# Side-chain edits to an antibody Fv against a Rap1a domain protein

The target was Rap1a immunity protein domain-containing protein.

Target sequence: MRLLPLVIMLSACAVCQAQGTRTWHFTGAELVAALEGRMPSELRDASRSRQFSSSYAQAYVVGIADQTQGTVWCTPTGVLPHELKDRVYSYLSKLPTSRLAENAGPLVSEALHQAFACR

Starting Fv, numbered sequentially along each chain: VH: QVQLVQSGAEVKKPGASVKVSCKASGYTFANLTFNWMRQAPGQGLEWMGWILRNDVKTKYADKFQGRVTFTLDTSISTAYMELSRLRSDDTAVYYCARRGGLDTFQFAYWGQGTLVTVSS VL: DVVMTQSPLSLPVTLGQPASISCRSSQSLLFDDDNTLLHWYLQKPGQSPQLLIYKVSNRASGVPDRFSGSGSGTDFTLKISRVEAEDVGVYYCMQGLGEPETFGQGTKLEIK

Predicted structure:
């Protein structure tokens, strides 16, 4: 037992395992897999698994796009979610393998900036 | 344009292994997987599985699990399919293919095919 | 596995006449909203397959407009408005809904 009340900690940071290694969701490679319909899931039906993966990846991209619209990337007209994920996929497909190990969030921002640069 | 160029025809005896190569060239908008199909003489097309461009993700169709291995040499943009313990009914043309777009899951780019003949 | 069934399996056609090929799937190929993952390929004699039509009705780059696709759910049709000599080969439908991707048996089109 540590000095601190057990209600607040511990057994300790080991119980929190993995928390210190990666705190973000997707690498670039994992996002690519999700965009391609290959994200791991507990769904047994192959078509439902493929559909879930594609929708999940789209939502991930759109979430980042919404947060960064007007600063990282800009549009003169509305851009559909499938257009956003197509541009992200195209960008990621050209990256070296080493870059795909990075946090996918910033990579999505890079892709959107390249495709829809602000003036 | 994207091109997929496969290795030449092979003649093998039952029990042997064969390794087919597929070299990709041209810049590509295509997804990161190499897919493999085969076509027995006078028969339709059969999906065998895929390998992902980066570290070691593979999917094998159940029928081939345990007999097929996909590998990739990214330095020369070449995918490999190795089929072991060959039987006469493995005689087929083997194709590599890549997808052309996202969310469509079609095969837009095909290699020229590699005939593998398994005979006594 | 999704079973793809084509009809007819052999299709002799007079040059300049229309042709129609049917494809049926064992389950709906609807993926999301308006995306139905039914694709058509042509394998010309001695060649690898080439993409003709993707997502039921979209012609691939370089495919003449005499080729058209239609259908929904489980029933699909490929039509050629006027058959030309270069159209000879085996036509396959394929589903992209889930792994394993599966093909129809093929329809051999030939000039009679």
């Amino acid at each position: 037992m540590r000095l601190l009340p057990l209600v607040i900690m511990l057994s300790a940071c080991a119980v929190c395992q993995a928390q210190g290694t990666r705190t973000w969701h997707f690498t670039g490679a994992e996002l690519v897999a999700a965009l391609e319909g290959r994200m791991p899931s507990e769904l047994r039906d192959a078509s439902r698994s493929r559909q879930f993966s594609s929708s999940y990846a789209q939502a991930y991209v759109v979430g980042i796009a919404d947060q960064t619209q007007g600063t990282v990337w800009c549009t003169p007209t509305g851009v559909l979610p499938h257009e956003l994920k197509d541009r992200v996929y195209s960008y990621l497909s050209k990256l070296p393998t080493s870059r795909l190990a990075e946090n996918a969030g910033p990579l999505v921002s890079e892709a959107l900036h390249q495709a829809f640069a602000c003036r | 344009q994207v091109q997929l160029v496969q290795s030449g025809a092979e003649v093998k005896k039952p029990g042997a292994s064969v390794k087919v190569s597929c070299k990709a060239s041209g810049y590509t908008f295509a997804n990161l997987t190499f897919n493999w199909m085969r076509q027995a003489p006078g028969q339709g097309l059969e999906w065998m599985g895929w390998i992902l461009r980066n570290d070691v993700k593979t999917k094998y169709a159940d029928k081939f699990q345990g007999r097929v291995t996909f590998t990739l040499d990214t330095s020369i943009s070449t995918a490999y399919m190795e089929l072991s313990r060959l039987r006469s009914d493995d005689t087929a043309v083997y194709y590599c293919a890549r997808r052309g777009g996202l969310d469509t899951f079609q095969f837009a780019y095909w290699g020229q095919g590699t005939l593998v003949t398994v005979s006594s | 596995d999704v079973v793809m069934t084509q009809s007819p399996l052999s299709l002799p056609v007079t040059l300049g006449q229309p042709a129609s090929i049917s494809c049926r799937s064992s389950q709906s190929l609807l993926f999301d909203d308006d995306n139905t993952l039914l694709h058509w390929y042509l394998q010309k004699p001695g060649q690898s397959p080439q993409l003709l039509i993707y997502k039921v009705s979209n012609r691939a780059s370089g495919v003449p407009d005499r080729f058209s696709g239609s259908g929904s759910g489980t029933d699909f049709t490929l039509k050629i408005s006027r058959v030309e000599a270069e159209d000879v080969g085996v036509y396959y439908c394929m589903q992209g809904l889930g792994e394993p991707e599966t093909f129809g048996q093929g329809t051999k089109l030939e000039i009679k």

All structures and binding outcomes described here were computational predictions, not experimental measurements.

Round 1. Heavy-chain Leu32 to Ile, in CDR-H1, was combined with Asp103 to Glu, in CDR-H3. Leu32 had rested against target Val32 and Ser93, with backbone hydrogen bonds to Glu36 and Tyr89, while Asp103 had hydrogen-bonded to target Ser54 and formed a salt bridge with Lys85. Predicted affinity was about the same, and the parent sequence was retained. Ile32 only grazed the target, and Glu103 kept the salt bridge without the hydrogen bond. New packing by heavy-chain Asn31 and Leu102 may have offset these losses.

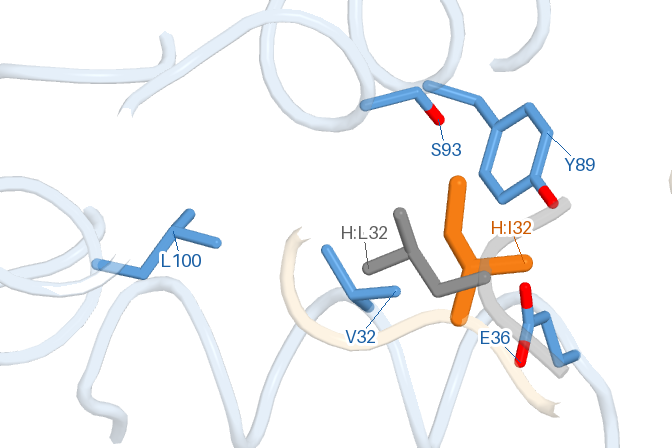
Heavy-chain Leu32 to Ile, with the old side chain gray, the new one orange, and target Val32, Glu36, Tyr89 and Ser93 blue. Here and below, any dashes link polar atoms that lie close in one sampled model; some don't hold up in repeat predictions, and the text doesn't count them.

Round 2. Heavy-chain Phe105 to Asp replaced a CDR-H3 ring that lay against target Glu36, Gly37 and Arg50. With this edit, the binder was expected to bind less tightly, and the parent sequence stood. No reliable bound structure emerged, but lost packing and a negative charge near target Glu36 were plausible causes.

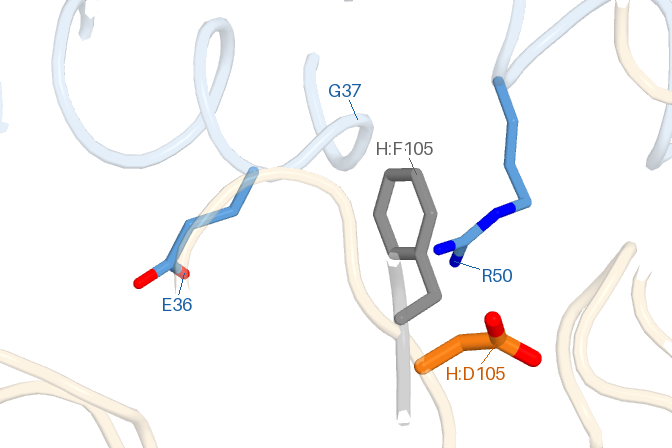
Heavy-chain Phe105 to Asp, beside target Glu36, Gly37 and Arg50.

Round 3. The binder was altered by heavy-chain Asn54 to Val, in CDR-H2, where asparagine had only brushed target Ala29, Thr97 and Leu100. Its predicted grip tightened, and the edit was carried forward. Valine settled against target Ala29 and Leu100, suggesting that this nonpolar patch suited a hydrophobic side chain better than an amide.

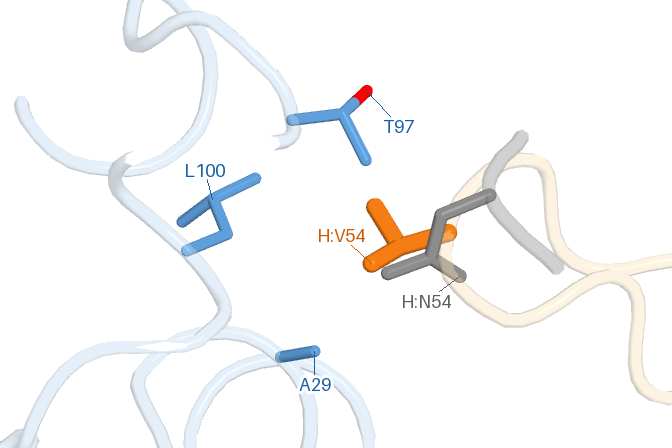
Heavy-chain Asn54 to Val, with target Ala29, Thr97 and Leu100.

Round 4. Heavy-chain Leu52 to Phe enlarged a CDR-H2 residue in marginal contact with target Ala33 and Glu36. The variant was predicted to associate more readily and became the parent sequence. The ring met target Val32, Ala33 and Arg38. This broader packing probably outweighed the loss of Arg38's contact with heavy-chain Thr33 and its salt bridge to light-chain Glu99. Target Arg38 also no longer lay near the like charge of heavy-chain Arg99.

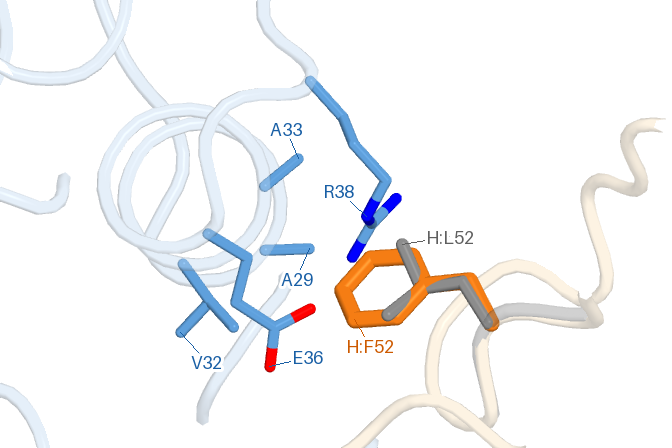
Heavy-chain Leu52 to Phe, among target Val32, Ala33, Glu36 and Arg38.

Round 5. Heavy-chain Asn31 to Val changed a CDR-H1 residue that by then only skimmed target Glu36 and Tyr89. Computed affinity was roughly maintained, and the edit was not kept. Valine made no lasting contact, so this side chain seemed to contribute little.

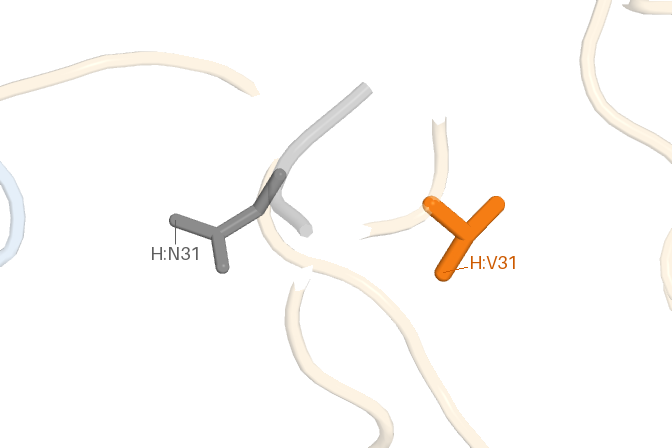
Heavy-chain Asn31 to Val, with the earlier binder superimposed on the new pose and no target residue near enough to draw.

Round 6. Heavy-chain Phe105 to Gln put a neutral amide in place of the ring contacting target Gly37 and Arg50. The binder was expected to bind far less tightly, and phenylalanine stayed. The variant could not be placed reliably on the target. Since both glutamine and aspartate fared worse, loss of the ring seemed a better explanation than charge alone.

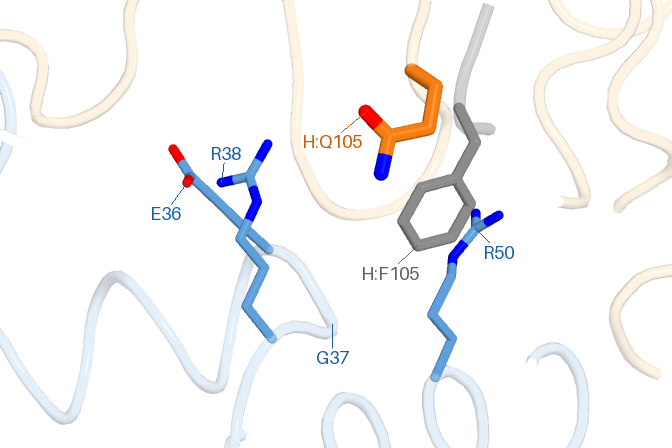
Heavy-chain Phe105 to Gln, near target Glu36, Gly37, Arg38 and Arg50.

Round 7. Heavy-chain Leu102 to Val shortened a CDR-H3 side chain nestled against target Leu35, Lys85 and Tyr89. The modelled grip stayed much as it was, leaving the parent sequence unchanged. Valine touched target Lys85, Asp86 and Tyr89 but not Leu35. Added contacts, of heavy-chain Tyr27 with target Lys94 and light-chain Phe31 with target Ser54, may have compensated.

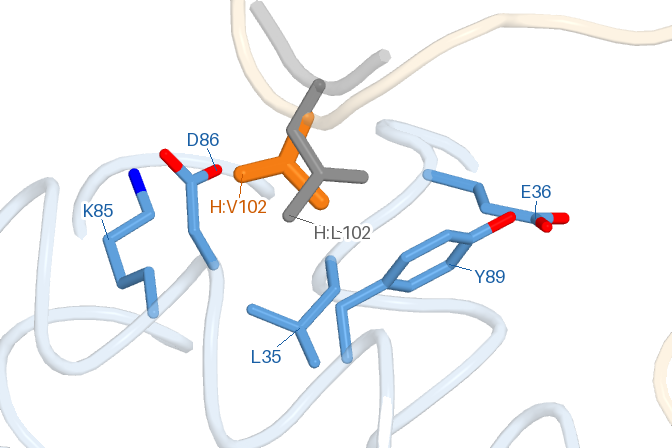
Heavy-chain Leu102 to Val, with target Leu35, Lys85, Asp86 and Tyr89.

Round 8. Heavy-chain Arg99 to Gln removed a CDR-H3 positive charge close to target Arg50. The variant was predicted to associate about as readily as the parent sequence and was set aside. Glutamine hydrogen-bonded to target Arg38, against which heavy-chain Thr33 also packed again. The contacts did not explain why no gain followed.

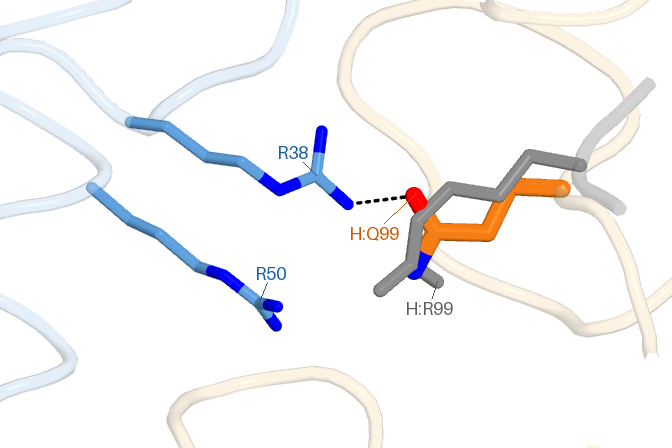
Heavy-chain Arg99 to Gln, beside target Arg38 and Arg50.

Round 9. Heavy-chain Thr33 to Lys, in CDR-H1, accompanied heavy-chain Asp103 to Thr. Thr33 had hydrogen-bonded to target Glu36 and Arg38, and Asp103 had engaged target Ser54 and Lys85. Predicted affinity fell sharply, and neither edit was kept. No dependable complex was obtained. The new lysine may have repelled target Arg38, and threonine could not form a salt bridge to Lys85, but these effects could not be separated.

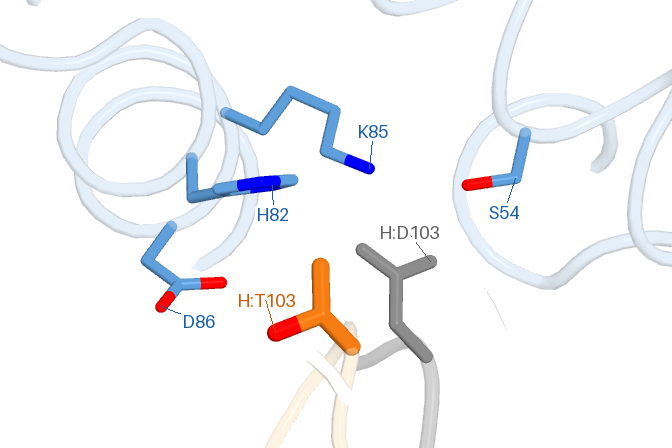
Heavy-chain Asp103 to Thr, with target Ser54, His82, Lys85 and Asp86.

Round 10. Light-chain Glu99 to Asp shortened a CDR-L3 residue that formed a salt bridge with target Arg50. With this edit, the binder was expected to bind less tightly, so glutamate remained. The bridge persisted, leaving the decline unexplained by the contacts, although the shorter reach may have worsened its geometry.

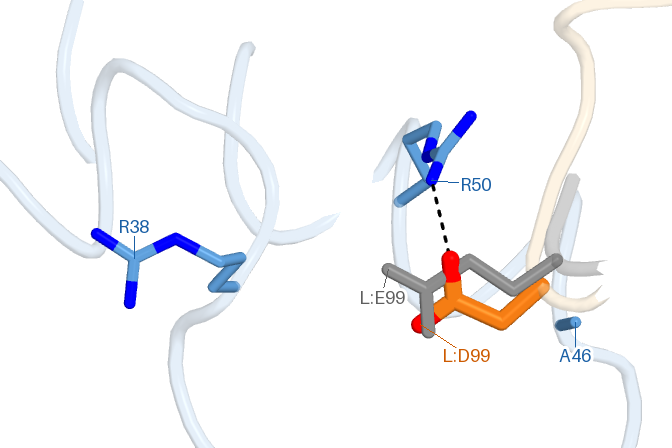
Light-chain Glu99 to Asp, near target Arg38, Ala46 and Arg50.

Round 11. The binder was altered by light-chain Glu99 to Gln, which neutralized the same partner of target Arg50 while preserving its length. Its predicted grip loosened greatly, and the edit was discarded. Glutamine scarcely reached target Ala46 and Arg50. The lost salt bridge probably mattered more than the extra packing gained by heavy-chain Leu32 and Phe52.

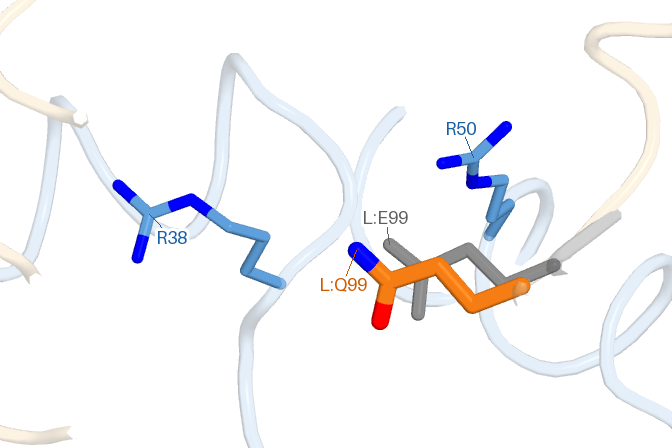
Light-chain Glu99 to Gln, with target Arg38 and Arg50.

Round 12. Light-chain Glu101 to Gln neutralized the other CDR-L3 carboxylate paired with target Arg50. The variant was predicted to associate far less readily than the parent sequence, which was retained. Its bound position was uncertain, but the parallel with round 11 suggested that Arg50 needed both acidic partners.

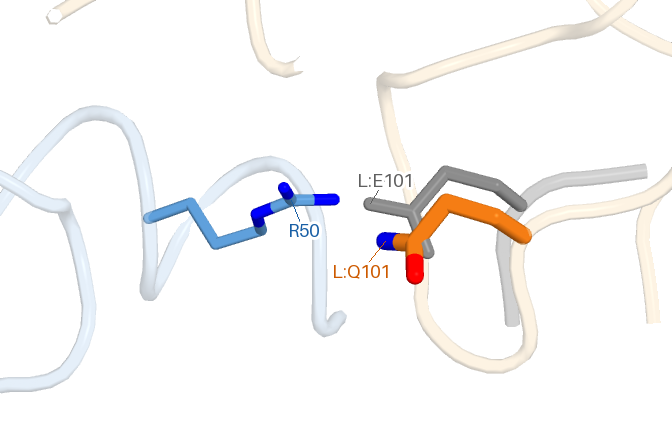
Light-chain Glu101 to Gln, beside target Arg50.

Round 13. Heavy-chain Phe52 to Asp was paired with heavy-chain Leu102 to Ile. Phe52 had covered target Val32, Ala33 and Arg38, and Leu102 had contacted target Leu35, Lys85 and Tyr89. Predicted affinity increased, and both edits entered the parent sequence. Asp52 formed a salt bridge with target Arg38, while Ile102 kept leucine's contacts and added target Glu36. Heavy-chain Ala30, Leu32 and Thr33 gained packing, although Thr33 lost its hydrogen bonds. Charge pairing and a closer fit may each have helped, but neither edit was tested alone.

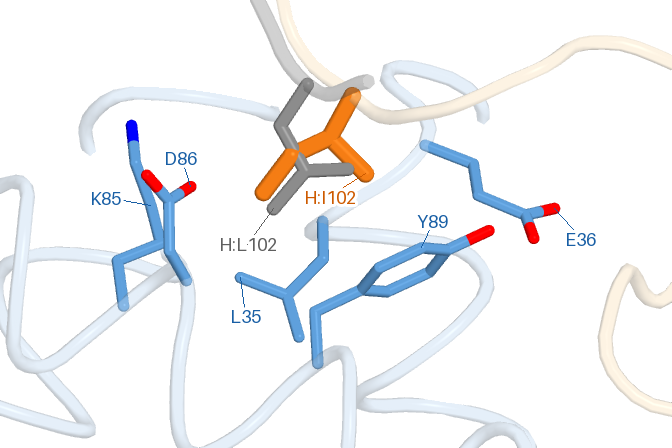
Heavy-chain Leu102 to Ile, among target Leu35, Glu36, Lys85 and Tyr89.

Round 14. Heavy-chain Asn31 to Val was combined with heavy-chain Asp52 to Tyr. Asn31 had grazed target Glu36 and Tyr89, and Asp52 had paired with target Arg38. The binder was expected to bind less tightly, and both edits were dropped. Valine again found no stable partner. Tyrosine lay against target Val32 and Arg38 and hydrogen-bonded to the Ala29 backbone, while nearby CDR-H1 contacts rearranged. Because the valine edit had made little difference in round 5, the tyrosine, which gave up the salt bridge, was the likelier cause.

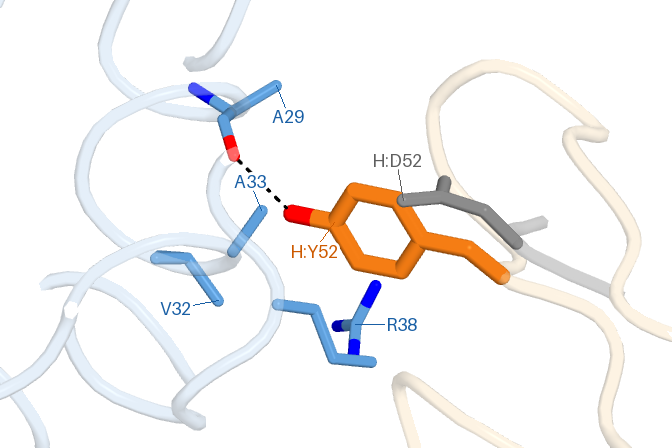
Heavy-chain Asp52 to Tyr, with target Ala29, Val32, Ala33 and Arg38.

The best design was that of round 13, which carried heavy-chain Asp52, Val54 and Ile102 and was predicted to bind far better than the starting Fv, with a confidently modelled interface.

Final sequence: VH: QVQLVQSGAEVKKPGASVKVSCKASGYTFANLTFNWMRQAPGQGLEWMGWIDRVDVKTKYADKFQGRVTFTLDTSISTAYMELSRLRSDDTAVYYCARRGGIDTFQFAYWGQGTLVTVSS VL: DVVMTQSPLSLPVTLGQPASISCRSSQSLLFDDDNTLLHWYLQKPGQSPQLLIYKVSNRASGVPDRFSGSGSGTDFTLKISRVEAEDVGVYYCMQGLGEPETFGQGTKLEIK

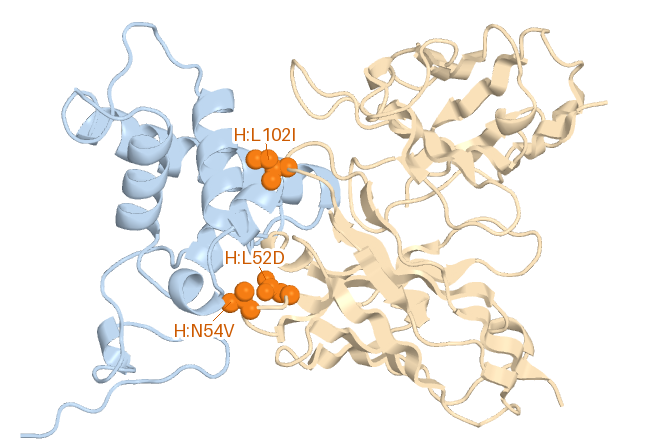
The whole final complex, with the target pale blue, the binder pale orange, and side chains that differ from the start as orange spheres.

Overall, the predictions favored acidic partners for the target's basic residues. Target Arg50 was best served by glutamates at light-chain positions 99 and 101, together with the ring of heavy-chain Phe105. In the best design, target Arg38 paired with heavy-chain Asp52 and target Lys85 with heavy-chain Asp103, although the evidence for both came from combined edits. Around these charges, the predictions favored aliphatic heavy-chain residues: valine at 54, against target Ala29, and a branched side chain such as isoleucine at 102, against target Leu35 and Tyr89. Heavy-chain positions 31 and 99 tolerated the substitutions tried. The changes to avoid, on these predictions, were neutralizing either light-chain glutamate, shortening light-chain Glu99, making heavy-chain position 105 polar, combining heavy-chain Lys33 with Thr103, and probably exchanging heavy-chain Asp52 for tyrosine.